The target is a DUF1018 domain-containing protein from Bacteroidales, with the sequence: MTTQTSNPHKWLFAHLQTAHGYDDINEARAALVFEYSDGKTSSLSELYNKYPKLYQRMRRDLSAQQKKDTDQLDPARKRLIAAIFGNLEHRRITADMAYVKGIACRAAKEERFNDIPLNVLKNLYNRFKNKNLQNELDELLTSLSL

The starting design is a 69-residue minibinder: SKYLERKAERIKQQIQDKKNQLDELNDLLATGKLSGKEQNATLEEINKLFEQLKALAKEYRDVQEEIAQ

Predicted starting complex, target first:
């Protein structure tokens, strides 16, 4: 017996949950289906079965957008890590990657570093970069009697 | 040279002007009234000002070194 993949639309619900959380996910789905069907339906099942080319276009478009967002995560993670290491170096604290990720997780209130959302990665980066730039500027201005 | 001394004074004034802008943005953050999106935008602007201040301070240093020669 072949166990069929239970829901061919799992990819879409994962996308909607990531983009909207649990709020309005059914309304977002219906609006998206209505848009991609050019107003012909709000039913995901009907789009899949009756308009498969439009369904595939929707899948391609949303997958490209998800890939774009995912591609931003790794650079954002690297920038944050570097900013935290810079802060610790200024304070003369030797740290490994686990220590740095721990700092980020505590500040983000997340258990796992890879679960920190992109917007929080950017916020934390800006806060650590602000601290690092302020420290560097203060040292430079002090050296110039400014 | 008088030219170099005036240049240094102009840079010093630019540094002060941008420090005043930083104070205004830090005061805005301190109100506690900004949304998360507004906070990020304000922090990005502050970081841009820090980069600009760093560049001005280095230019000031170069002018002061030239004056001392």
């Amino acid at each position: 017996m072949t166990t069929q993949t239970s829901n061919p639309h799992k990819w879409l619900f994962a996308h909607l949950q990531t983009a909207h959380g649990y709020d309005d996910i059914n309304e977002a789905r219906a609006a998206l289906v209505f848009e991609y069907s050019d107003g012909k339906t709000s039913s995901l099942s009907e789009l899949y079965n009756k308009y498969p080319k439009l369904y595939q276009r929707m899948r391609r478009d949303l997958s490209a957008q998800q890939k774009k967002d995912t591609d931003q995560l790794d650079p954002a993670r690297k920038r944050l890590i570097a900013a935290i290491f810079g802060n610790l170096e200024h304070r003369r604290i030797t740290a490994d990657m686990a220590y740095v990720k721990g700092i980020a997780c505590r500040a983000a209130k997340e258990e796992r570093f890879n679960d920190i959302p992109l917007n929080v990665l950017k916020n934390l980066y800006n806060r650590f970069k602000n601290k690092n730039l302020q420290n560097e500027l203060d040292e430079l201005l002090t050296s110039l009697s400014l | 040279s008088k030219y170099l001394e005036r240049k240094a004074e102009r840079i010093k004034q630019q540094i002060q002007d941008k420090k005043n802008q930083l104070d205004e943005l830090n005061d805005l953050l301190a109100t506690g009234k900004l949304s998360g999106k507004e906070q990020n935008a304000t922090l990005e602007e502050i970081n841009k000002l820090f980069e600009q201040l760093k560049a001005l301070a280095k230019e000031y240093r170069d002018v002061q070194e030239e004056i001392a020669q």

The site runs along a helical stretch near the target's C-terminus. It is polar at one end, around Asn123, Asn126 and Asn130, and increasingly hydrophobic through Leu133, Leu137, Leu140 and Leu144, with Leu146 just past the helix. The binder lays its second helix along this surface. Residues numbered above 100 belong to the target, and all others named here belong to the binder.

All structures and effects on binding are computational predictions, not measurements. Each design is made from the best one so far, called the reference, and is compared with it.

The first design introduces L22K in the binder's first helix, where Leu22 has no steady contact with the target. The modelled interaction gets stronger, and L22K is carried forward. Lys22 only grazes Gln134, but elsewhere Asn40 gains packing against Lys122 and a hydrogen bond to the Asn123 backbone, and Phe50 reaches Asn130. The benefit may be indirect, arising from how the second helix sits.

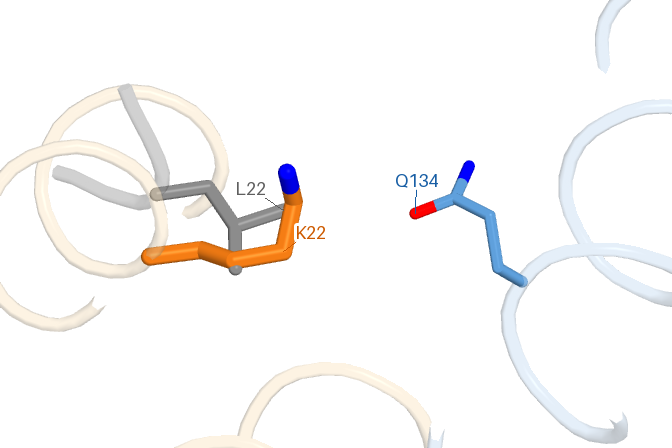
L22K is shown with target Gln134, with the old side chain in gray, the new one in orange and the target in blue. These views use one predicted model apiece and draw its polar contacts as dashes; the text follows the consensus of the predictions, so the two can differ.

The mutation E44I replaces a second-helix glutamate that lightly touches Asn126. The modelled interaction is essentially unchanged, so the reference stays. Isoleucine makes the same marginal contact, suggesting that this position contributes little. Asn40 loses its Lys122 packing and its bond to the Asn123 backbone at no evident cost.

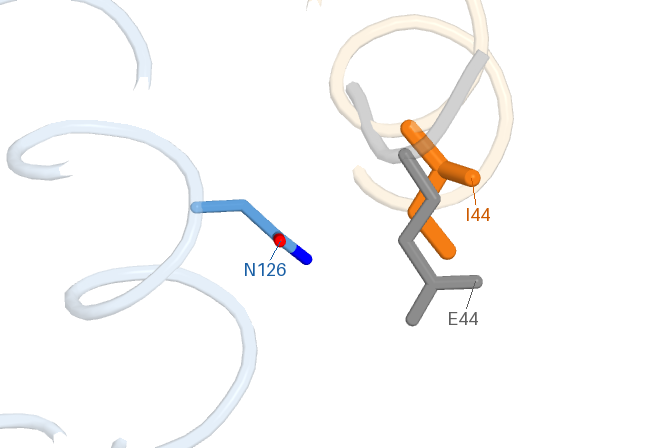
E44I is shown beside target Asn126.

In the reference, Gln39 hydrogen-bonds to Asn123 and Arg127. With Q39R, the modelled interaction gets weaker. Arg39 still bonds to Asn123, but it places a positive charge near Arg127, and Asn40 no longer rests against Lys122. Trading a hydrogen bond for charge repulsion is the likely penalty.

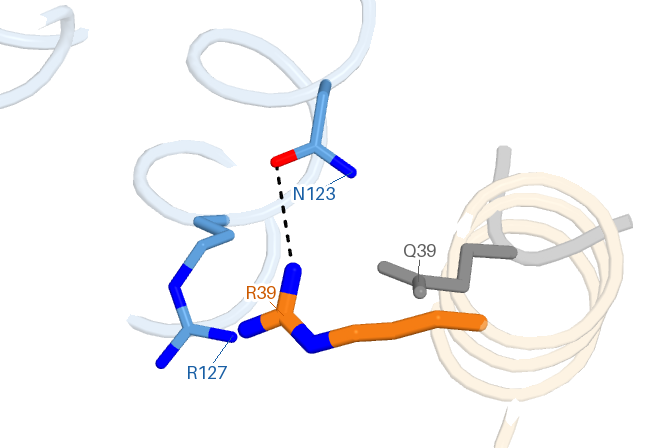
Q39R is shown with target Asn123 and Arg127.

A57G removes the methyl group with which Ala57 packs against Leu140. The modelled interaction stays about the same, and alanine is retained. Gly57 only brushes Leu140 and Leu144, so the methyl group appears to add little.

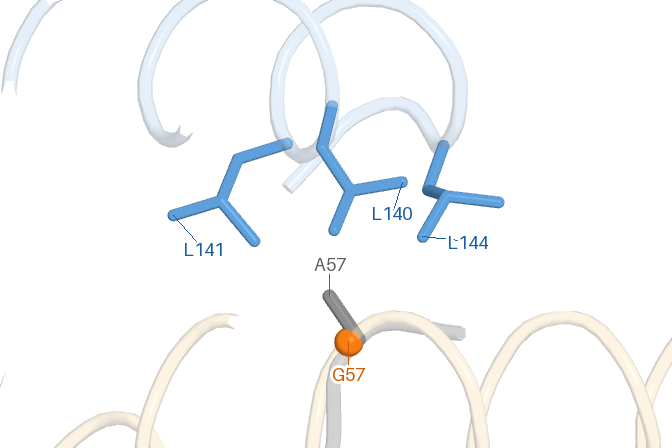
A57G is shown near target Leu140, Leu141 and Leu144.

N47G removes a side chain that hydrogen-bonds to Asn126 and Asn130 and lies against Lys129 and Leu133. The modelled interaction becomes stronger, making L22K/N47G the reference. Gly47 has only faint contact with Asn130 and Leu133, but the backbone of Leu43 now hydrogen-bonds to Asn130. Glycine may give that target side chain room to reach the binder's main chain. An interfacial hydrogen bond replaces bonds to water, so those of Asn47 need not have been a net benefit.

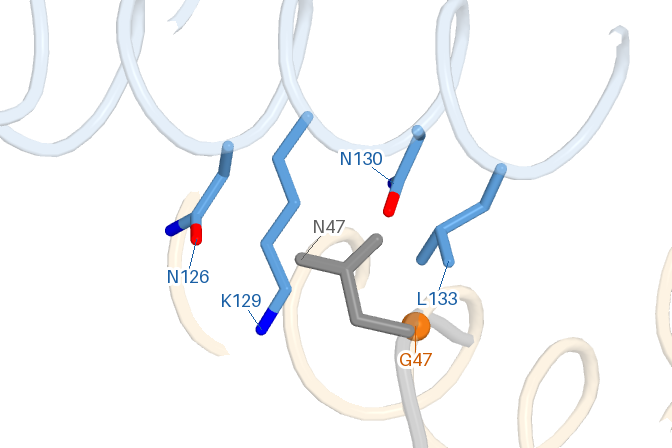
N47G is shown with target Asn126, Lys129, Asn130 and Leu133.

At the hydrophobic end of the site, Y60E replaces a tyrosine that rests on Leu144 and Leu146. The modelled interaction gets much weaker. Glu60 scarcely reaches Leu144, the binder shifts on the target, and Lys12 loses contact with Leu146. A carboxylate is probably a poor substitute for an aromatic ring that can cover these leucines.

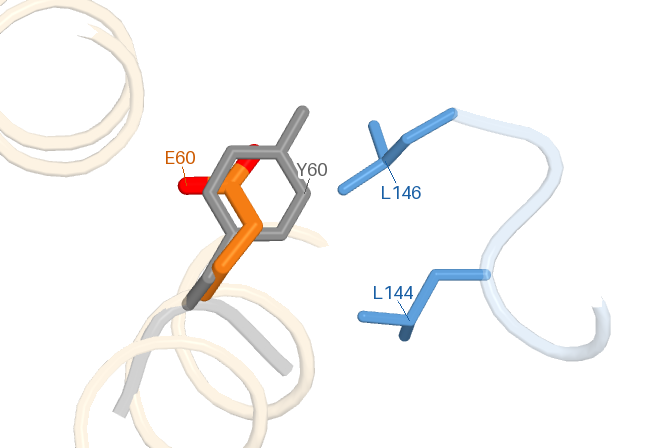
Y60E is shown beside target Leu144 and Leu146.

A57M puts a long, flexible side chain where Ala57 meets Leu140. The result is a weaker modelled interaction, even though Met57 touches Leu137, Leu140, Leu141 and Leu144. Since glycine is tolerated, a plausible reading is that the helices approach closely here and methionine crowds them. More contact does not necessarily mean a better fit.

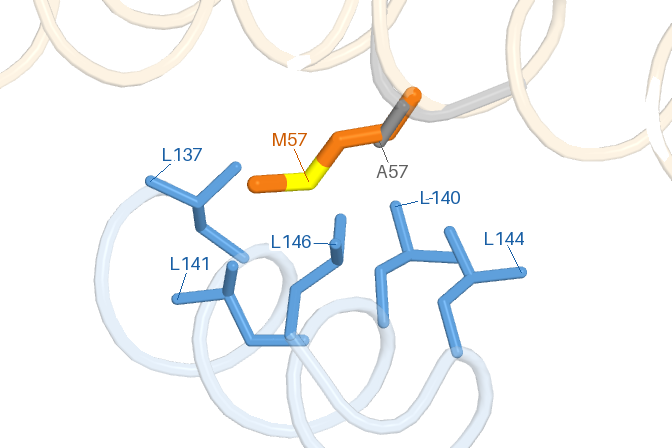
A57M is shown among target Leu137, Leu140, Leu141, Leu144 and Leu146.

Asn40 hydrogen-bonds to the target backbone at Asn119 and Asn123, and also bonds to and packs against Asn123 itself. The mutation N40K makes the modelled interaction far weaker. Lys40 finds no lasting partner, and Leu43 loses its Arg127 contact and its backbone bond to Asn130, although Lys19 newly touches Leu141. A short amide can both donate and accept hydrogen bonds, an arrangement that the longer, donor-only lysine probably cannot reproduce.

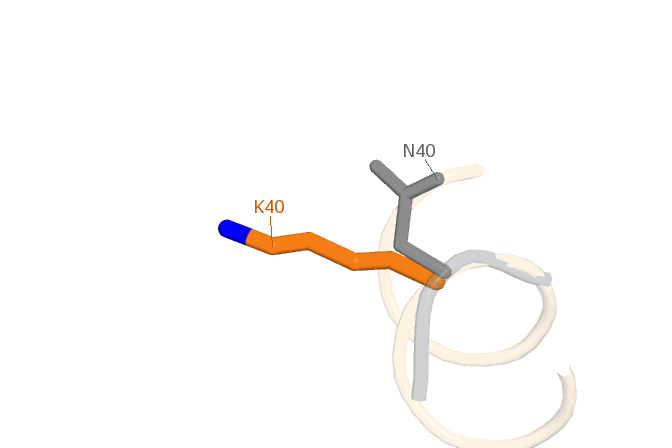
N40K is shown with the old binder laid onto the new pose, with no target residue close enough to be drawn.

L43I substitutes an isomer for Leu43, which lies against Asn126 and Arg127 while its backbone bonds to Asn130. The modelled interaction weakens sharply. Ile43 keeps all these contacts, so they do not explain the result. Nearby, however, Asn40 loses its packing against Asn123 and its bond to that residue's backbone. Isoleucine branches closer to the main chain, which may disturb the local fit.

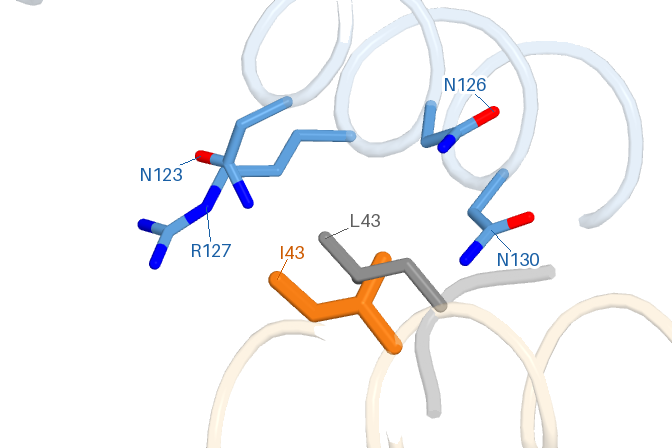
L43I is shown with target Asn123, Asn126, Arg127 and Asn130.

The design A57P exchanges the alanine facing Leu140 for proline. The modelled interaction gets weaker. Pro57 touches Leu140 and Leu141, but the salt bridge from Lys54 to Glu136 disappears, as do the Tyr60 contact with Leu144 and the Asn40 bond to the Asn123 backbone. Proline adds bulk and lacks the amide hydrogen needed within a helix, so distortion may account for these scattered losses.

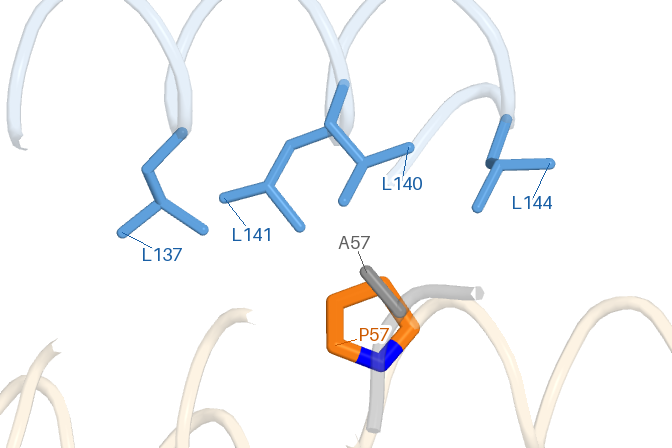
A57P is shown near target Leu137, Leu140, Leu141 and Leu144.

L43R places a charged residue where leucine contacts Asn126 and Arg127. This design has a weaker modelled interaction than the reference. Arg43 preserves the packing and the backbone bond to Asn130, but brings its charge close to Arg127. Gln39 loses its bond to Arg127, and Asn40 its bond to the Asn123 backbone. Repulsion probably contributes, while the larger penalty for isoleucine suggests that shape matters here as well.

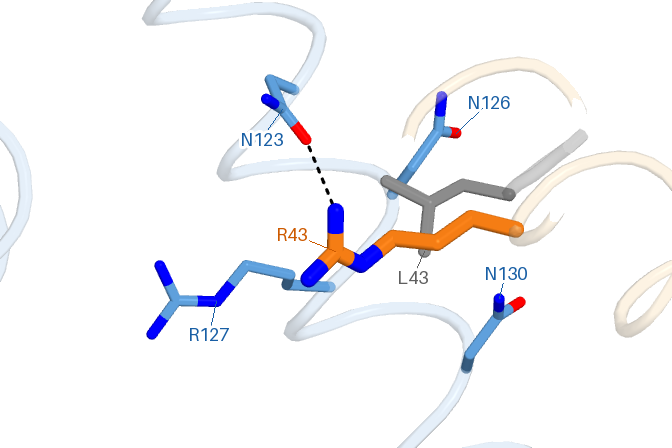
L43R is shown beside target Asn123, Asn126, Arg127 and Asn130.

In the middle of the interface, Phe50 nestles among Asn130, Leu133, Gln134 and Leu137. With F50P, the modelled interaction becomes much weaker. Pro50 retains only Leu133. Gln39 and Asn40 also lose contacts at the polar end, while Lys19 gains a bond to the Leu146 backbone. Loss of the ring and disruption of the helix are both likely causes, and this mutation cannot separate them.

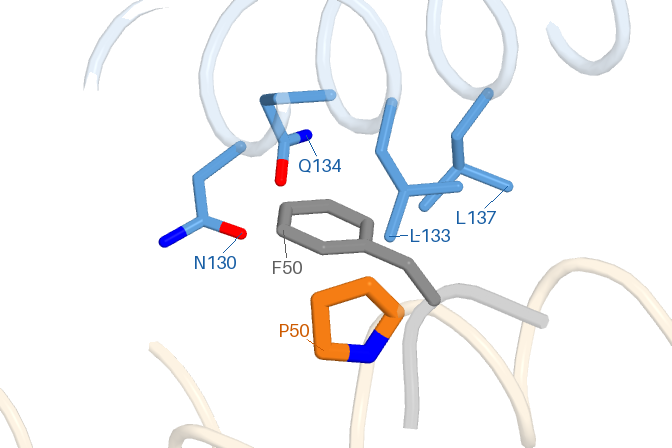
F50P is shown with target Asn130, Leu133, Gln134 and Leu137.

Y60D puts aspartate in place of the tyrosine covering Leu144 and Leu146. The modelled interaction is far weaker, and the binder cannot be placed reliably enough to assign contacts. Together with Y60E, this suggests that the leucine patch favors a broad, largely nonpolar partner over an acidic one.

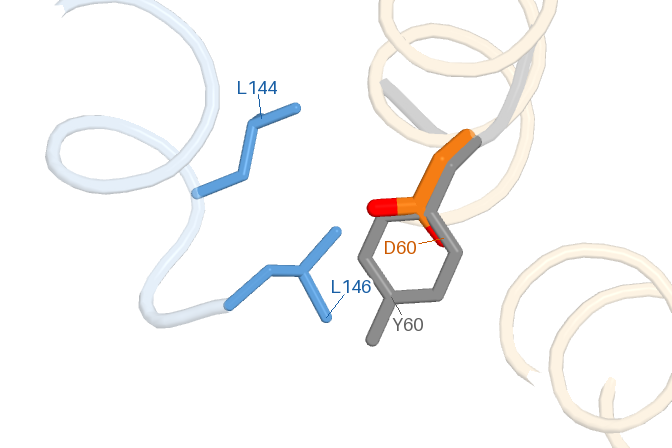
The Y60D variant is laid onto the earlier design's pose, beside target Leu144 and Leu146.

A57I brings a branched hydrophobic residue to the point where Ala57 touches Leu140. The modelled interaction weakens greatly. Ile57 contacts Leu140 and Leu141, while Tyr60 comes away from Leu144. Rigid bulk next to the backbone is probably harder to accommodate than flexible methionine, consistent with a position that has little spare room.

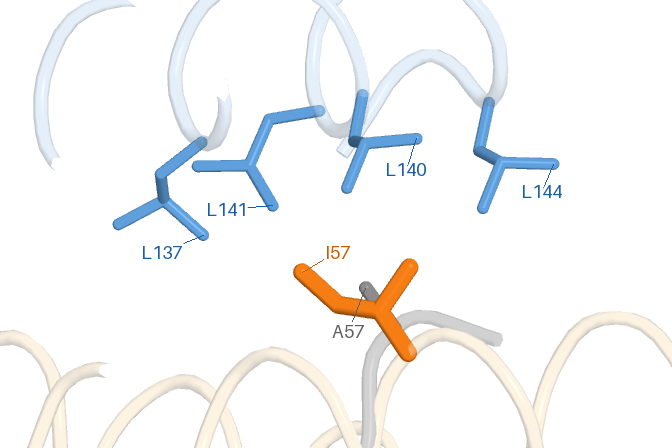
A57I is shown among target Leu137, Leu140, Leu141 and Leu144.

Q39Y replaces the glutamine bonded to Asn123 and Arg127 with tyrosine. The modelled interaction gets weaker. Tyr39 merely skims those residues, and Asn40 loses its bond to the Asn123 backbone. Tyrosine is uncharged, so repulsion cannot be the whole story at this position. Both replacements give up the hydrogen bond to Arg127, which may be their shared weakness.

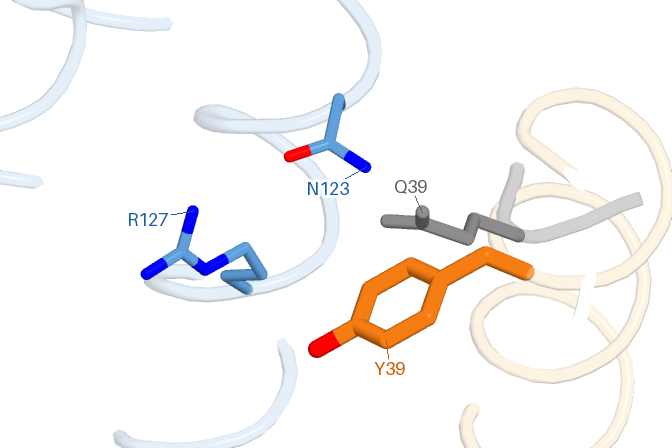
Q39Y is shown beside target Asn123 and Arg127.

K54I replaces the lysine that forms a salt bridge with Glu136. The modelled interaction gets stronger, and the mutation joins the reference. Ile54 packs against Leu133, Glu136, Leu137 and Leu140, and Glu51 gains a salt bridge to Lys129. The surroundings of position 54 are mostly nonpolar, so covering them is probably worth more than the original ion pair, and the new pair may also help.

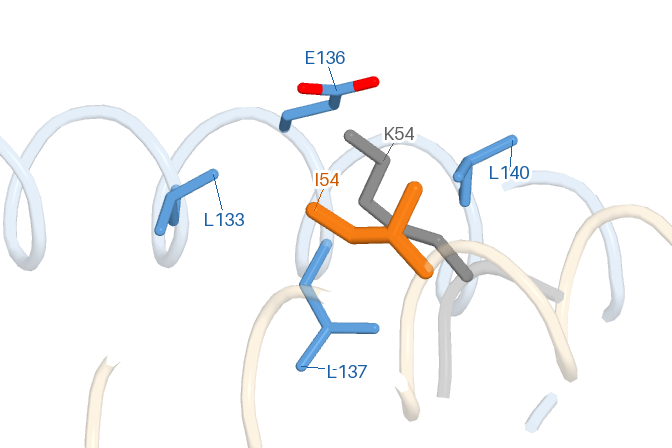
K54I is shown with target Leu133, Glu136, Leu137 and Leu140.

N40L puts a nonpolar residue of similar size in place of the asparagine that bonds to Asn119 and Asn123. The modelled interaction becomes far weaker, and no dependable binding arrangement emerges. Leucine's side chain cannot form hydrogen bonds, which supports the inference from N40K that this position depends on its amide.

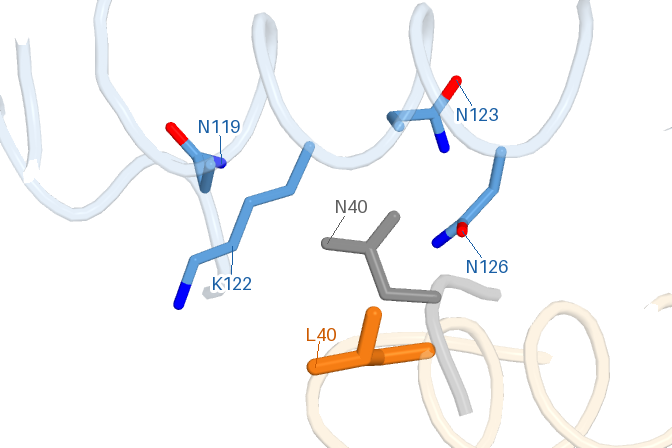
The N40L variant is laid onto the earlier design's pose, with target Asn119, Lys122, Asn123 and Asn126.

The best design of the series is L22K/N47G/K54I, which has a confidently predicted interface and a much stronger modelled interaction than the start. Its sequence is: SKYLERKAERIKQQIQDKKNQKDELNDLLATGKLSGKEQNATLEEIGKLFEQLIALAKEYRDVQEEIAQ

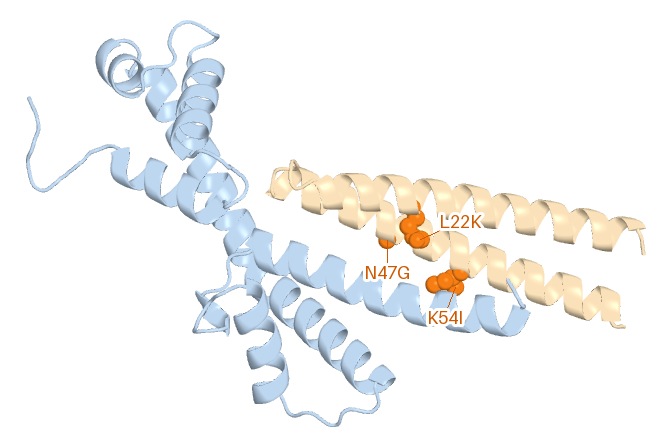
The whole final complex is shown with the target in pale blue, the binder in pale orange and the side chains that differ from the start as orange spheres.

The predictions favor a binder helix that follows the target's change from polar to hydrophobic. At the polar end, they prefer the neutral amides Gln39 and Asn40, for hydrogen bonding along Asn119, Asn123 and Arg127, and a leucine at position 43. Along the leucine-rich stretch, they favor aromatic residues at positions 50 and 60 and a hydrophobic isoleucine at 54. Small residues belong between these larger ones, with glycine at 47 and alanine or glycine at 57. At the edge of the interface, lysine is preferred to leucine at position 22.

The changes to avoid, on these predictions, are positive charge beside Arg127, loss of the amide at 39 or 40, acidic residues at 60, added bulk at 57, branching next to the backbone at 43, and proline within the binding helix.